Mutating a nanobody against a bacterial XRE family regulator

The surface this nanobody covers is a patch of helices and adjoining loops on a bacterial XRE family transcriptional regulator. It offers a mixture of hydrophobic, polar and charged side chains. Every structure and every effect on binding described here is computed rather than measured.

The target sequence: MPELPKHTVSSGNVFADMGLPDAEELLAKADLAIQISCIIEERELTQAEAAELLRIDQPKVSALVRGRLEGFSIERLTRFLNALGQDVEIVVRPKPRSERHGRTRVISRRRSAPAARAS

The starting nanobody: EVQLLESGGGEVQPGGSLRLSCAASSFIFGLFFMSWYRQAPGKQREWVSTIRRSGRTDYAESVKGRFTISRDNAKNTLYLQMSSLRAEDTAVYYCAKIDYPPKRPIVEEDDLDYWGQGTLVTVKP

Predicted structure:
Amino acid sequence: MPELPKHTVSSGNVFADMGLPDAEELLAKADLAIQISCIIEERELTQAEAAELLRIDQPKVSALVRGRLEGFSIERLTRFLNALGQDVEIVVRPKPRSERHGRTRVISRRRSAPAARAS
Amino acid sequence: EVQLLESGGGEVQPGGSLRLSCAASSFIFGLFFMSWYRQAPGKQREWVSTIRRSGRTDYAESVKGRFTISRDNAKNTLYLQMSSLRAEDTAVYYCAKIDYPPKRPIVEEDDLDYWGQGTLVTVKP
């Protein structure tokens, strides 16, 4: 018997909803991986071409774009962004008073590539 | 583990509008292309629309100009705004996660990794 589909109310962090340790770090990695994957898509790179640009083998590109991020550090993901021509800025600010603890978040000011083509 | 739950279906008069939602969980939503498919009684499941991880969209000719696909990655939710509905739009609508993004906008069923249980849209004659 297949299990019935279920949805729990999300905390905003899929890794926390799954009960995984280090959920905030994993969410930050995910946000970086999304940006890398968007650039690969926008430039219409094959996984082989992306592997060459990022200086990793193709199976690691496949893992990255599929969200298997355990083998990637935040530092490594930021260097992939640098290799793709992106600046990465790290901004440290005091936590809001309403929060009990400081949090690590990735905030992108990079929008999806505009629909510059008129087709 | 991957879970997709469609909602928002119902009965509507011809020319009416509906907004479908698909709540996603247990995967990194923003990494994947997401699609809507539909299946009318007695027919094969057909592709309706795809939205890429970048936000770029593609539509089947039969719905172009009437349907708008969108996503909210912060809420892990996919949407389909349907307007100018016709009897031919009556179907069960399915949300699908595309693990294996194709080079073209139409995704073969073998490229689908997961889809939901569907939500029924009925356009009255």

Each mutant is made from the running best, which at first is the starting nanobody.

The first mutation is phenylalanine 32 to glycine, in the binder's CDR1 loop. The starting design has no reliable placement on the target, so the ring's contacts are unknown. The change appears detrimental to predicted binding. The mutant cannot be placed either, leaving no contacts to explain why.

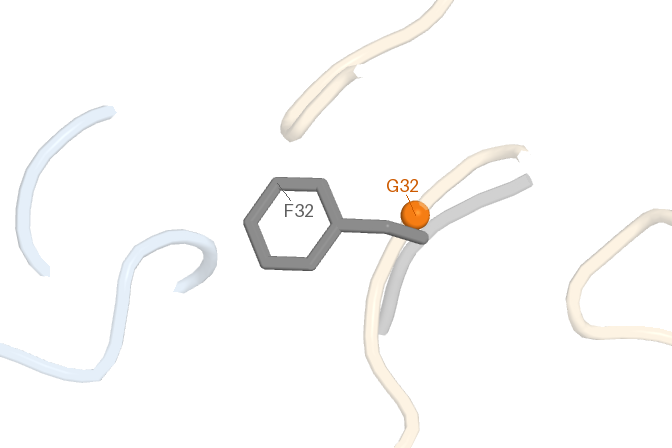
Phenylalanine 32 to glycine, with the old binder laid onto the new pose, the old side chain gray, the new residue orange and no target residue (otherwise blue) close enough to draw. The close-ups each come from a single predicted structure, whose polar contacts are dashed; the text goes by what most predictions agree on, which may be fewer bonds.

In CDR3, lysine 103 to glycine removes a positive charge whose partners are likewise unknown. Assuming the binder acquires it, the complex is expected to be less stable. The pose stays uncertain, and so does the cause.

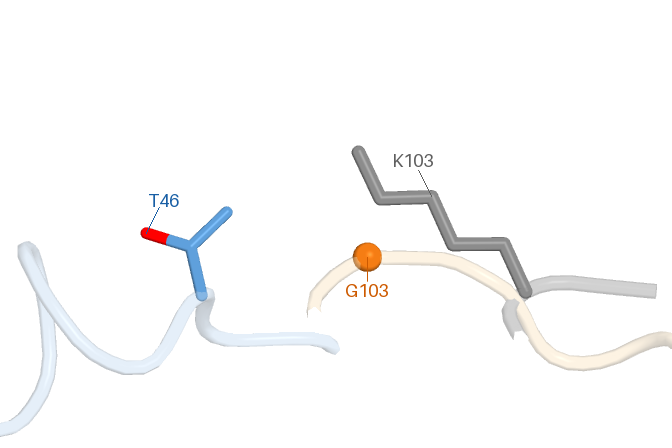
Lysine 103 to glycine near target Thr46, with the old binder laid onto the new pose.

Serine 54 to threonine in CDR2 comes with proline 101 to leucine in CDR3, again with no known contacts beforehand. This mutant is predicted to be the stronger binder and becomes the running best. It takes up a definite pose, in which Thr54 rests against target Cys38, Glu41 and Glu42 and hydrogen bonds to Glu41. Leu101 has no consistent partner. Threonine's extra methyl may improve the fit, or losing proline may free CDR3, but the two effects cannot be separated.

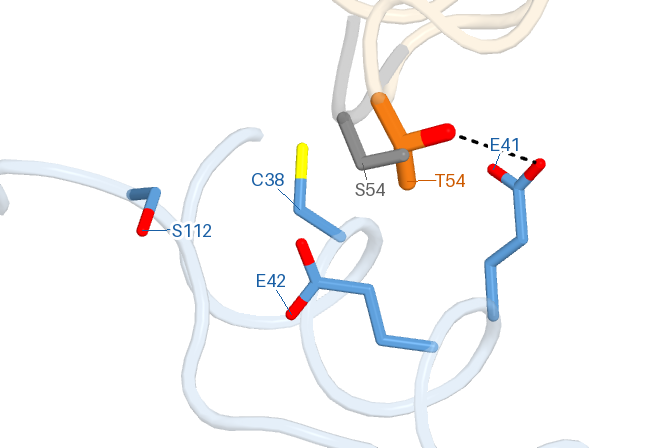
Serine 54 to threonine, with target Cys38, Glu41 and Glu42.

Aspartate 99 to tyrosine replaces a CDR3 residue that forms a salt bridge with target Arg66. If tested, it should come out far behind the running best. The model no longer settles on a pose, probably because a bulky, neutral ring cannot stand in for a small carboxylate paired with arginine.

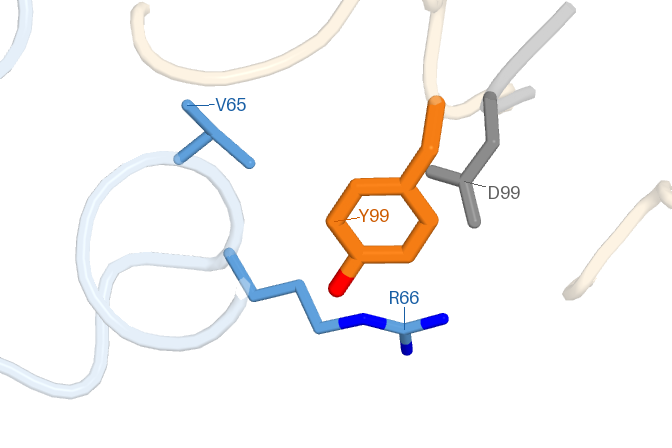
Aspartate 99 to tyrosine, with target Val65 and Arg66.

Leucine 31 to phenylalanine and phenylalanine 33 to lysine alter CDR1 together. Leu31 lies against target Ile34, Val65 and Arg66, and Phe33 against Glu41. The pair likely makes a looser binder, by prediction, and the pose becomes uncertain. Lysine might seem a natural partner for glutamate, but losing the ring at 33 or crowding position 31 could outweigh any attraction.

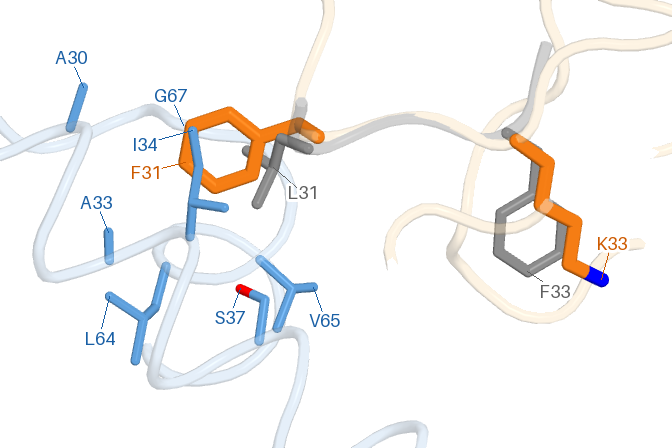
Leucine 31 to phenylalanine and phenylalanine 33 to lysine, with target residues including Ile34, Ser37 and Val65.

Phenylalanine 33 to tryptophan changes only the ring beside target Glu41. It appears highly beneficial to modelled binding and is carried forward. Trp33 still leans on Glu41 and now hydrogen bonds to it, while binder Leu101 gains contact with target Gln47. The indole probably suits this spot because it keeps a flat aromatic face and adds an NH donor for the carboxylate.

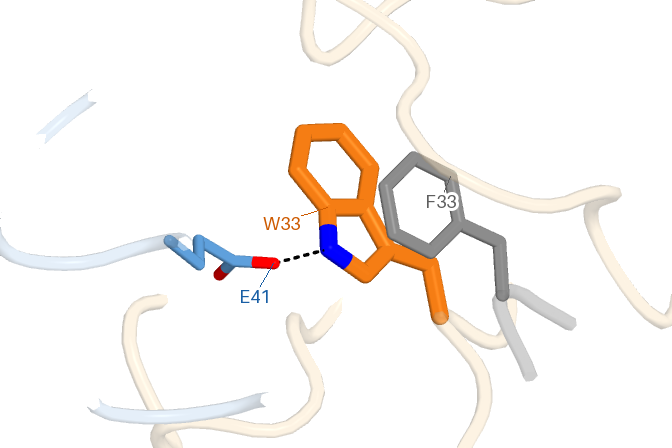
Phenylalanine 33 to tryptophan, with target Glu41.

Isoleucine 28 to serine changes a CDR1 residue nestled among target Phe15, Ala30, Ile34 and Gly67. With this mutation, the complex is predicted to be much less stable, and no dependable pose remains. A small, polar serine presumably leaves this hydrophobic patch poorly covered.

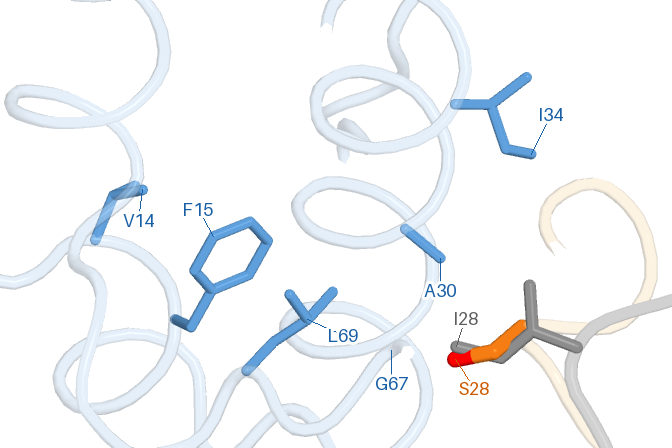
Isoleucine 28 to serine, with target residues including Phe15, Ala30, Ile34 and Gly67.

The next mutant combines tyrosine 100 to histidine with lysine 103 to glycine in CDR3. Tyr100 only grazes target Arg66, and Lys103 has no lasting contact. The mutant is the stronger binder in the model and becomes the running best. His100 holds no steady contact, and Gly103 just brushes target Leu45 and Thr46. The pose shifts, however, bringing binder Leu101 onto target Arg66 and binder Pro102 onto target Ile40 and Gln47, while Thr54 loses its hydrogen bond. The gain may come from reseating the loop. Gly103 alone was unfavorable in the starting design, so its effect may depend on context, or His100 may be responsible.

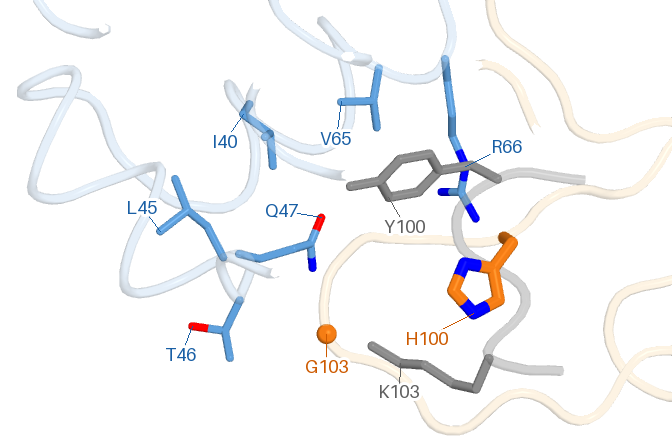
Tyrosine 100 to histidine and lysine 103 to glycine, with target residues including Leu45, Thr46 and Arg66.

Proline 102 to glycine removes the binder ring now lying against target Ile40, Gln47 and Val65. In a test, it is expected to finish behind the running best. The binder moves and Thr54 regains its hydrogen bond, but Gly102 makes no stable contact. Lost nonpolar surface is a plausible cause, perhaps along with a floppier loop.

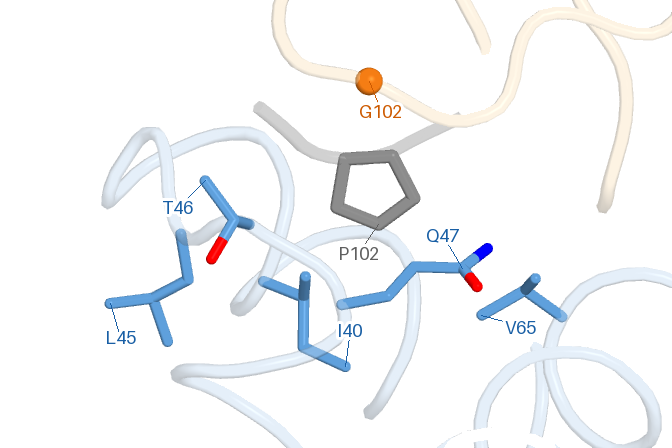
Proline 102 to glycine, with target residues including Ile40, Gln47 and Val65.

Proline 102 to leucine offers the same three target residues a branched side chain. The computed result is a binder neither appreciably tighter nor looser, so proline stays. Leu102 keeps all three contacts in a shifted pose, which restores the Thr54 hydrogen bond but separates Leu101 from target Arg66. This suggests that hydrophobic bulk matters more here than proline's rigidity.

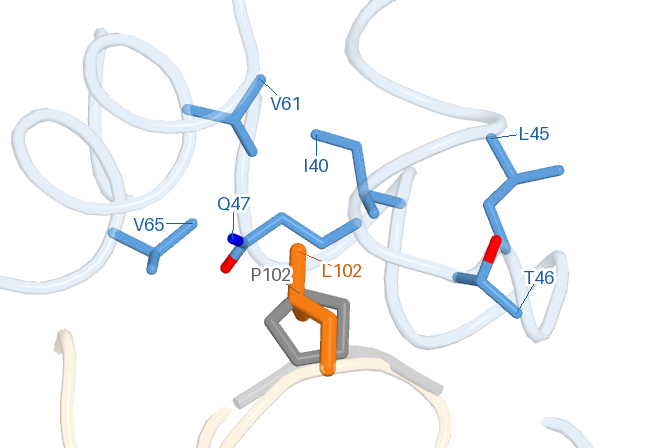
Proline 102 to leucine, with target residues including Ile40, Gln47, Val61 and Val65.

Glycine 30 to leucine adds a side chain where CDR1 only skims target Ile34. It appears strongly detrimental to predicted binding. Leu30 does press against Ile34, as does binder Arg53, but the pose moves: binder Ile28 loses Ile34, and Thr54 loses target Glu42. The added bulk seems to act as a wedge, displacing contacts worth more than those it makes.

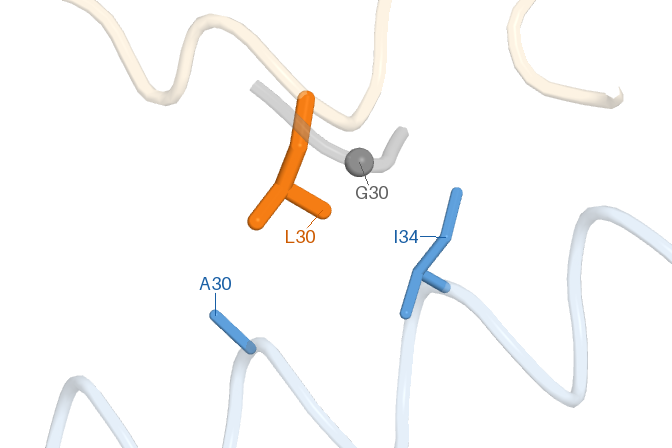
Glycine 30 to leucine, with target Ala30 and Ile34.

Phenylalanine 32 to tyrosine is paired with threonine 54 to methionine. Phe32 sits against target Arg66, and Thr54 against Cys38, Glu41 and Glu42. If the binder takes both, the modelled complex is far less stable. Tyr32 hydrogen bonds to the backbone of Arg66, while Met54 keeps only Cys38. A long side chain with no hydroxyl may fit poorly beside the two glutamates, though this pair alone cannot assign blame.

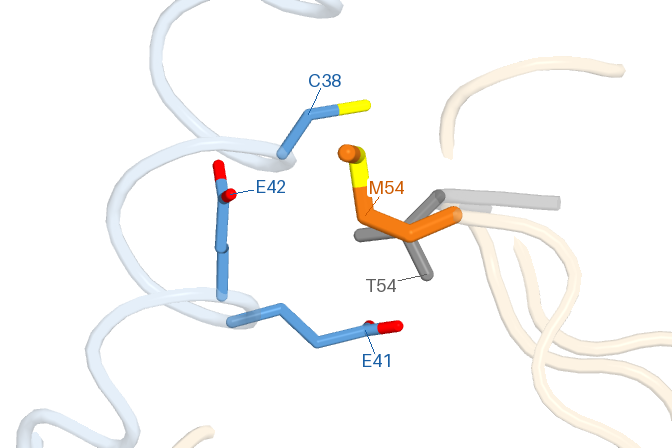
Threonine 54 to methionine, with target Cys38, Glu41 and Glu42.

Phenylalanine 32 to tyrosine returns, now with isoleucine 28 to valine, which trims the side chain touching target Phe15, Ala30, Ile34 and Gly67. This mutant is predicted to bind about as strongly as the running best and is not kept. Val28 loses only Gly67, and Tyr32 again bonds to the target's Arg66 backbone. Both seem tolerable, unless their effects cancel, which points toward Met54 as the previous mutant's problem.

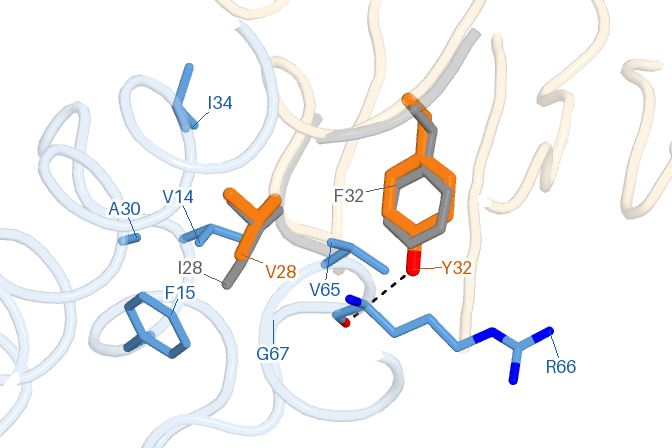
Isoleucine 28 to valine and phenylalanine 32 to tyrosine, with target residues including Phe15, Ala30, Ile34 and Arg66.

Serine 26 to lysine and proline 102 to glutamate introduce two charges. Ser26, in CDR1, lightly touches target Val14 and Met18, while Pro102 covers Ile40, Gln47 and Val65. If tested, the pair should trail the running best. Lys26 keeps the same faint contacts, but Glu102 finds no steady partner. A carboxylate in a largely nonpolar spot is the likelier cause, although it is not tried alone.

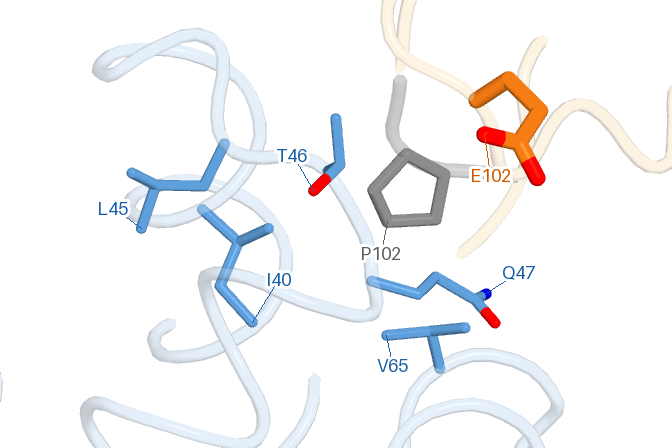
Proline 102 to glutamate, with target residues including Ile40, Gln47 and Val65.

Arginine 52 to asparagine in CDR2 comes with glycine 103 to asparagine. Arg52 lies along target Glu41, and Gly103 grazes Leu45 and Thr46. Together the mutations are predicted to make a much looser binder. Asn52 still meets Glu41, Asn103 has no regular contact, and the shifted pose takes binder Ile28 off target Gly67. Losing a positive charge near the glutamate could matter, as could losing glycine's backbone freedom.

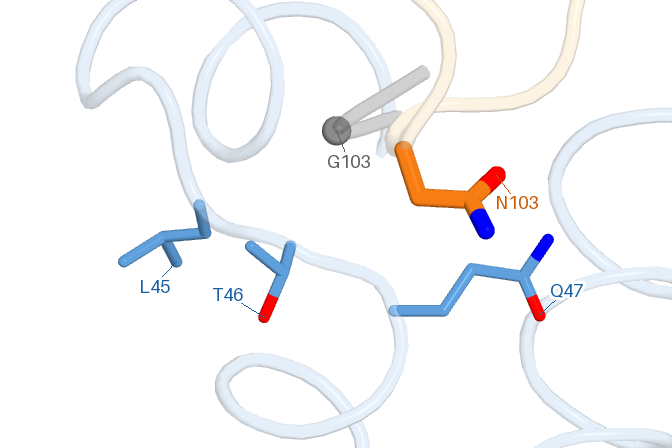
Glycine 103 to asparagine, with target Leu45, Thr46 and Gln47.

Arginine 53 to tyrosine replaces a CDR2 side chain that stretches over target Ser37, Cys38 and Glu41 and forms a salt bridge with that glutamate. It appears severely detrimental to computed binding, and the mutant cannot be placed with confidence. Tyrosine lacks both the charge and the flexible reach that probably make arginine fit.

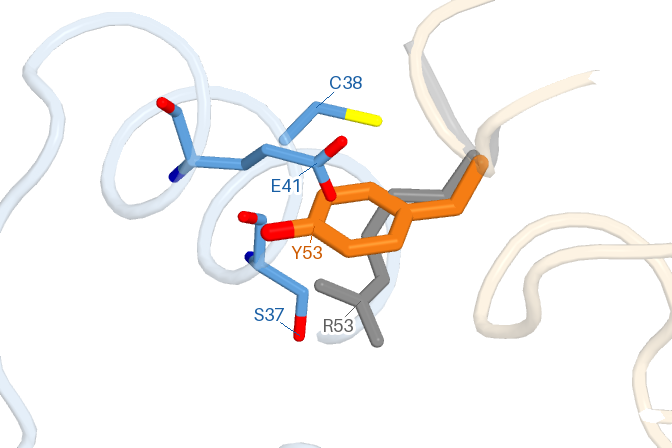
Arginine 53 to tyrosine, laid onto the earlier design's pose, with target Ser37, Cys38 and Glu41.

Leucine 112 to valine shortens a CDR3 residue with no sustained target contact. Assuming the binder acquires it, the complex is expected to be more stable, and this becomes the running best. Val112 does not engage the target either, yet binder Leu31 regains contact with target Arg66, and binder Leu101 reaches target Ser62. The effect is presumably indirect, perhaps through how the loop sits.

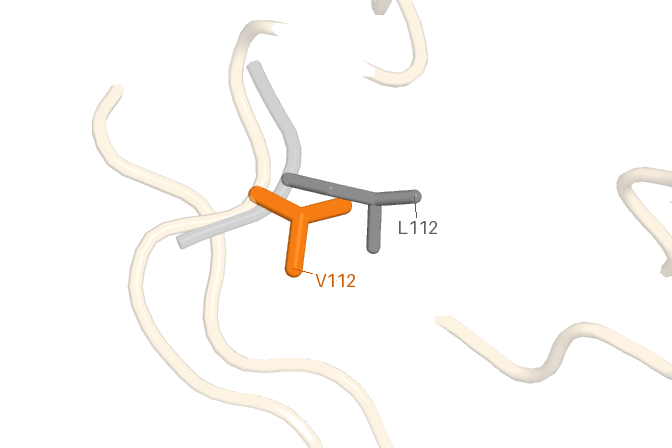
Leucine 112 to valine, with no target residue close enough to draw.

Serine 26 to glutamate changes a binder residue that now rests on target Met18. Built from the running best, this mutant is predicted to bind neither noticeably more strongly nor more weakly, so serine stays. Glu26 keeps the Met18 contact, suggesting an edge position where a charge can remain in water.

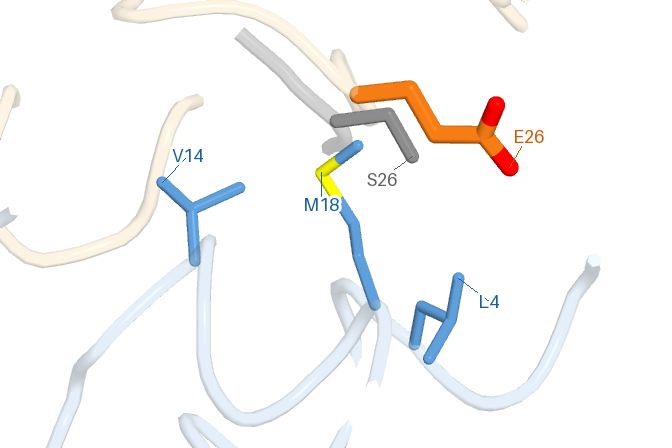
Serine 26 to glutamate, with target Leu4, Val14 and Met18.

The best design overall carries phenylalanine 33 to tryptophan, serine 54 to threonine, tyrosine 100 to histidine, proline 101 to leucine, lysine 103 to glycine and leucine 112 to valine. It ranks far above the start, with a confidently predicted interface.

Its sequence: EVQLLESGGGEVQPGGSLRLSCAASSFIFGLFWMSWYRQAPGKQREWVSTIRRTGRTDYAESVKGRFTISRDNAKNTLYLQMSSLRAEDTAVYYCAKIDHLPGRPIVEEDDVDYWGQGTLVTVKP

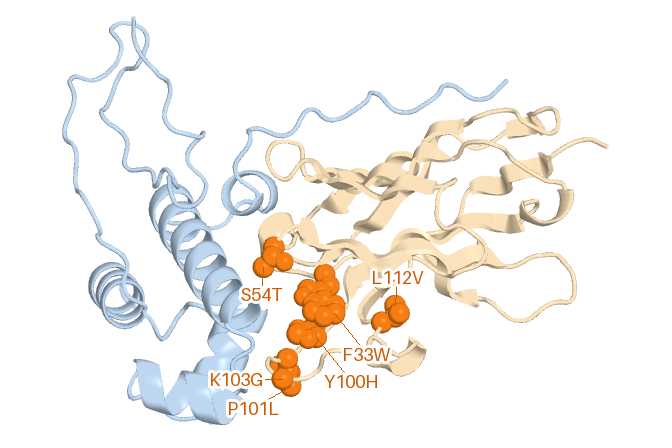
The whole final complex, with the target pale blue, the binder pale orange and side chains that differ from the start as orange spheres.

The predictions favor a binder that answers two target charges. Glu41 takes a salt bridge from binder Arg53 and a hydrogen bond from Trp33, with Arg52 and a compact Thr54 alongside. Target Arg66 pairs with binder Asp99 and is flanked by Leu31, Leu101 and an aromatic ring at 32.

They also favor covering two hydrophobic patches: a branched aliphatic residue at binder position 28 for target Phe15, Ala30 and Ile34, and proline or leucine at 102 for target Ile40 and Val65. Valine at binder position 112 seems to help from outside the interface. The changes to avoid are tyrosine in place of either salt-bridging residue, bulk at 30, very small or polar residues at 28 and 102, and probably a long side chain at 54.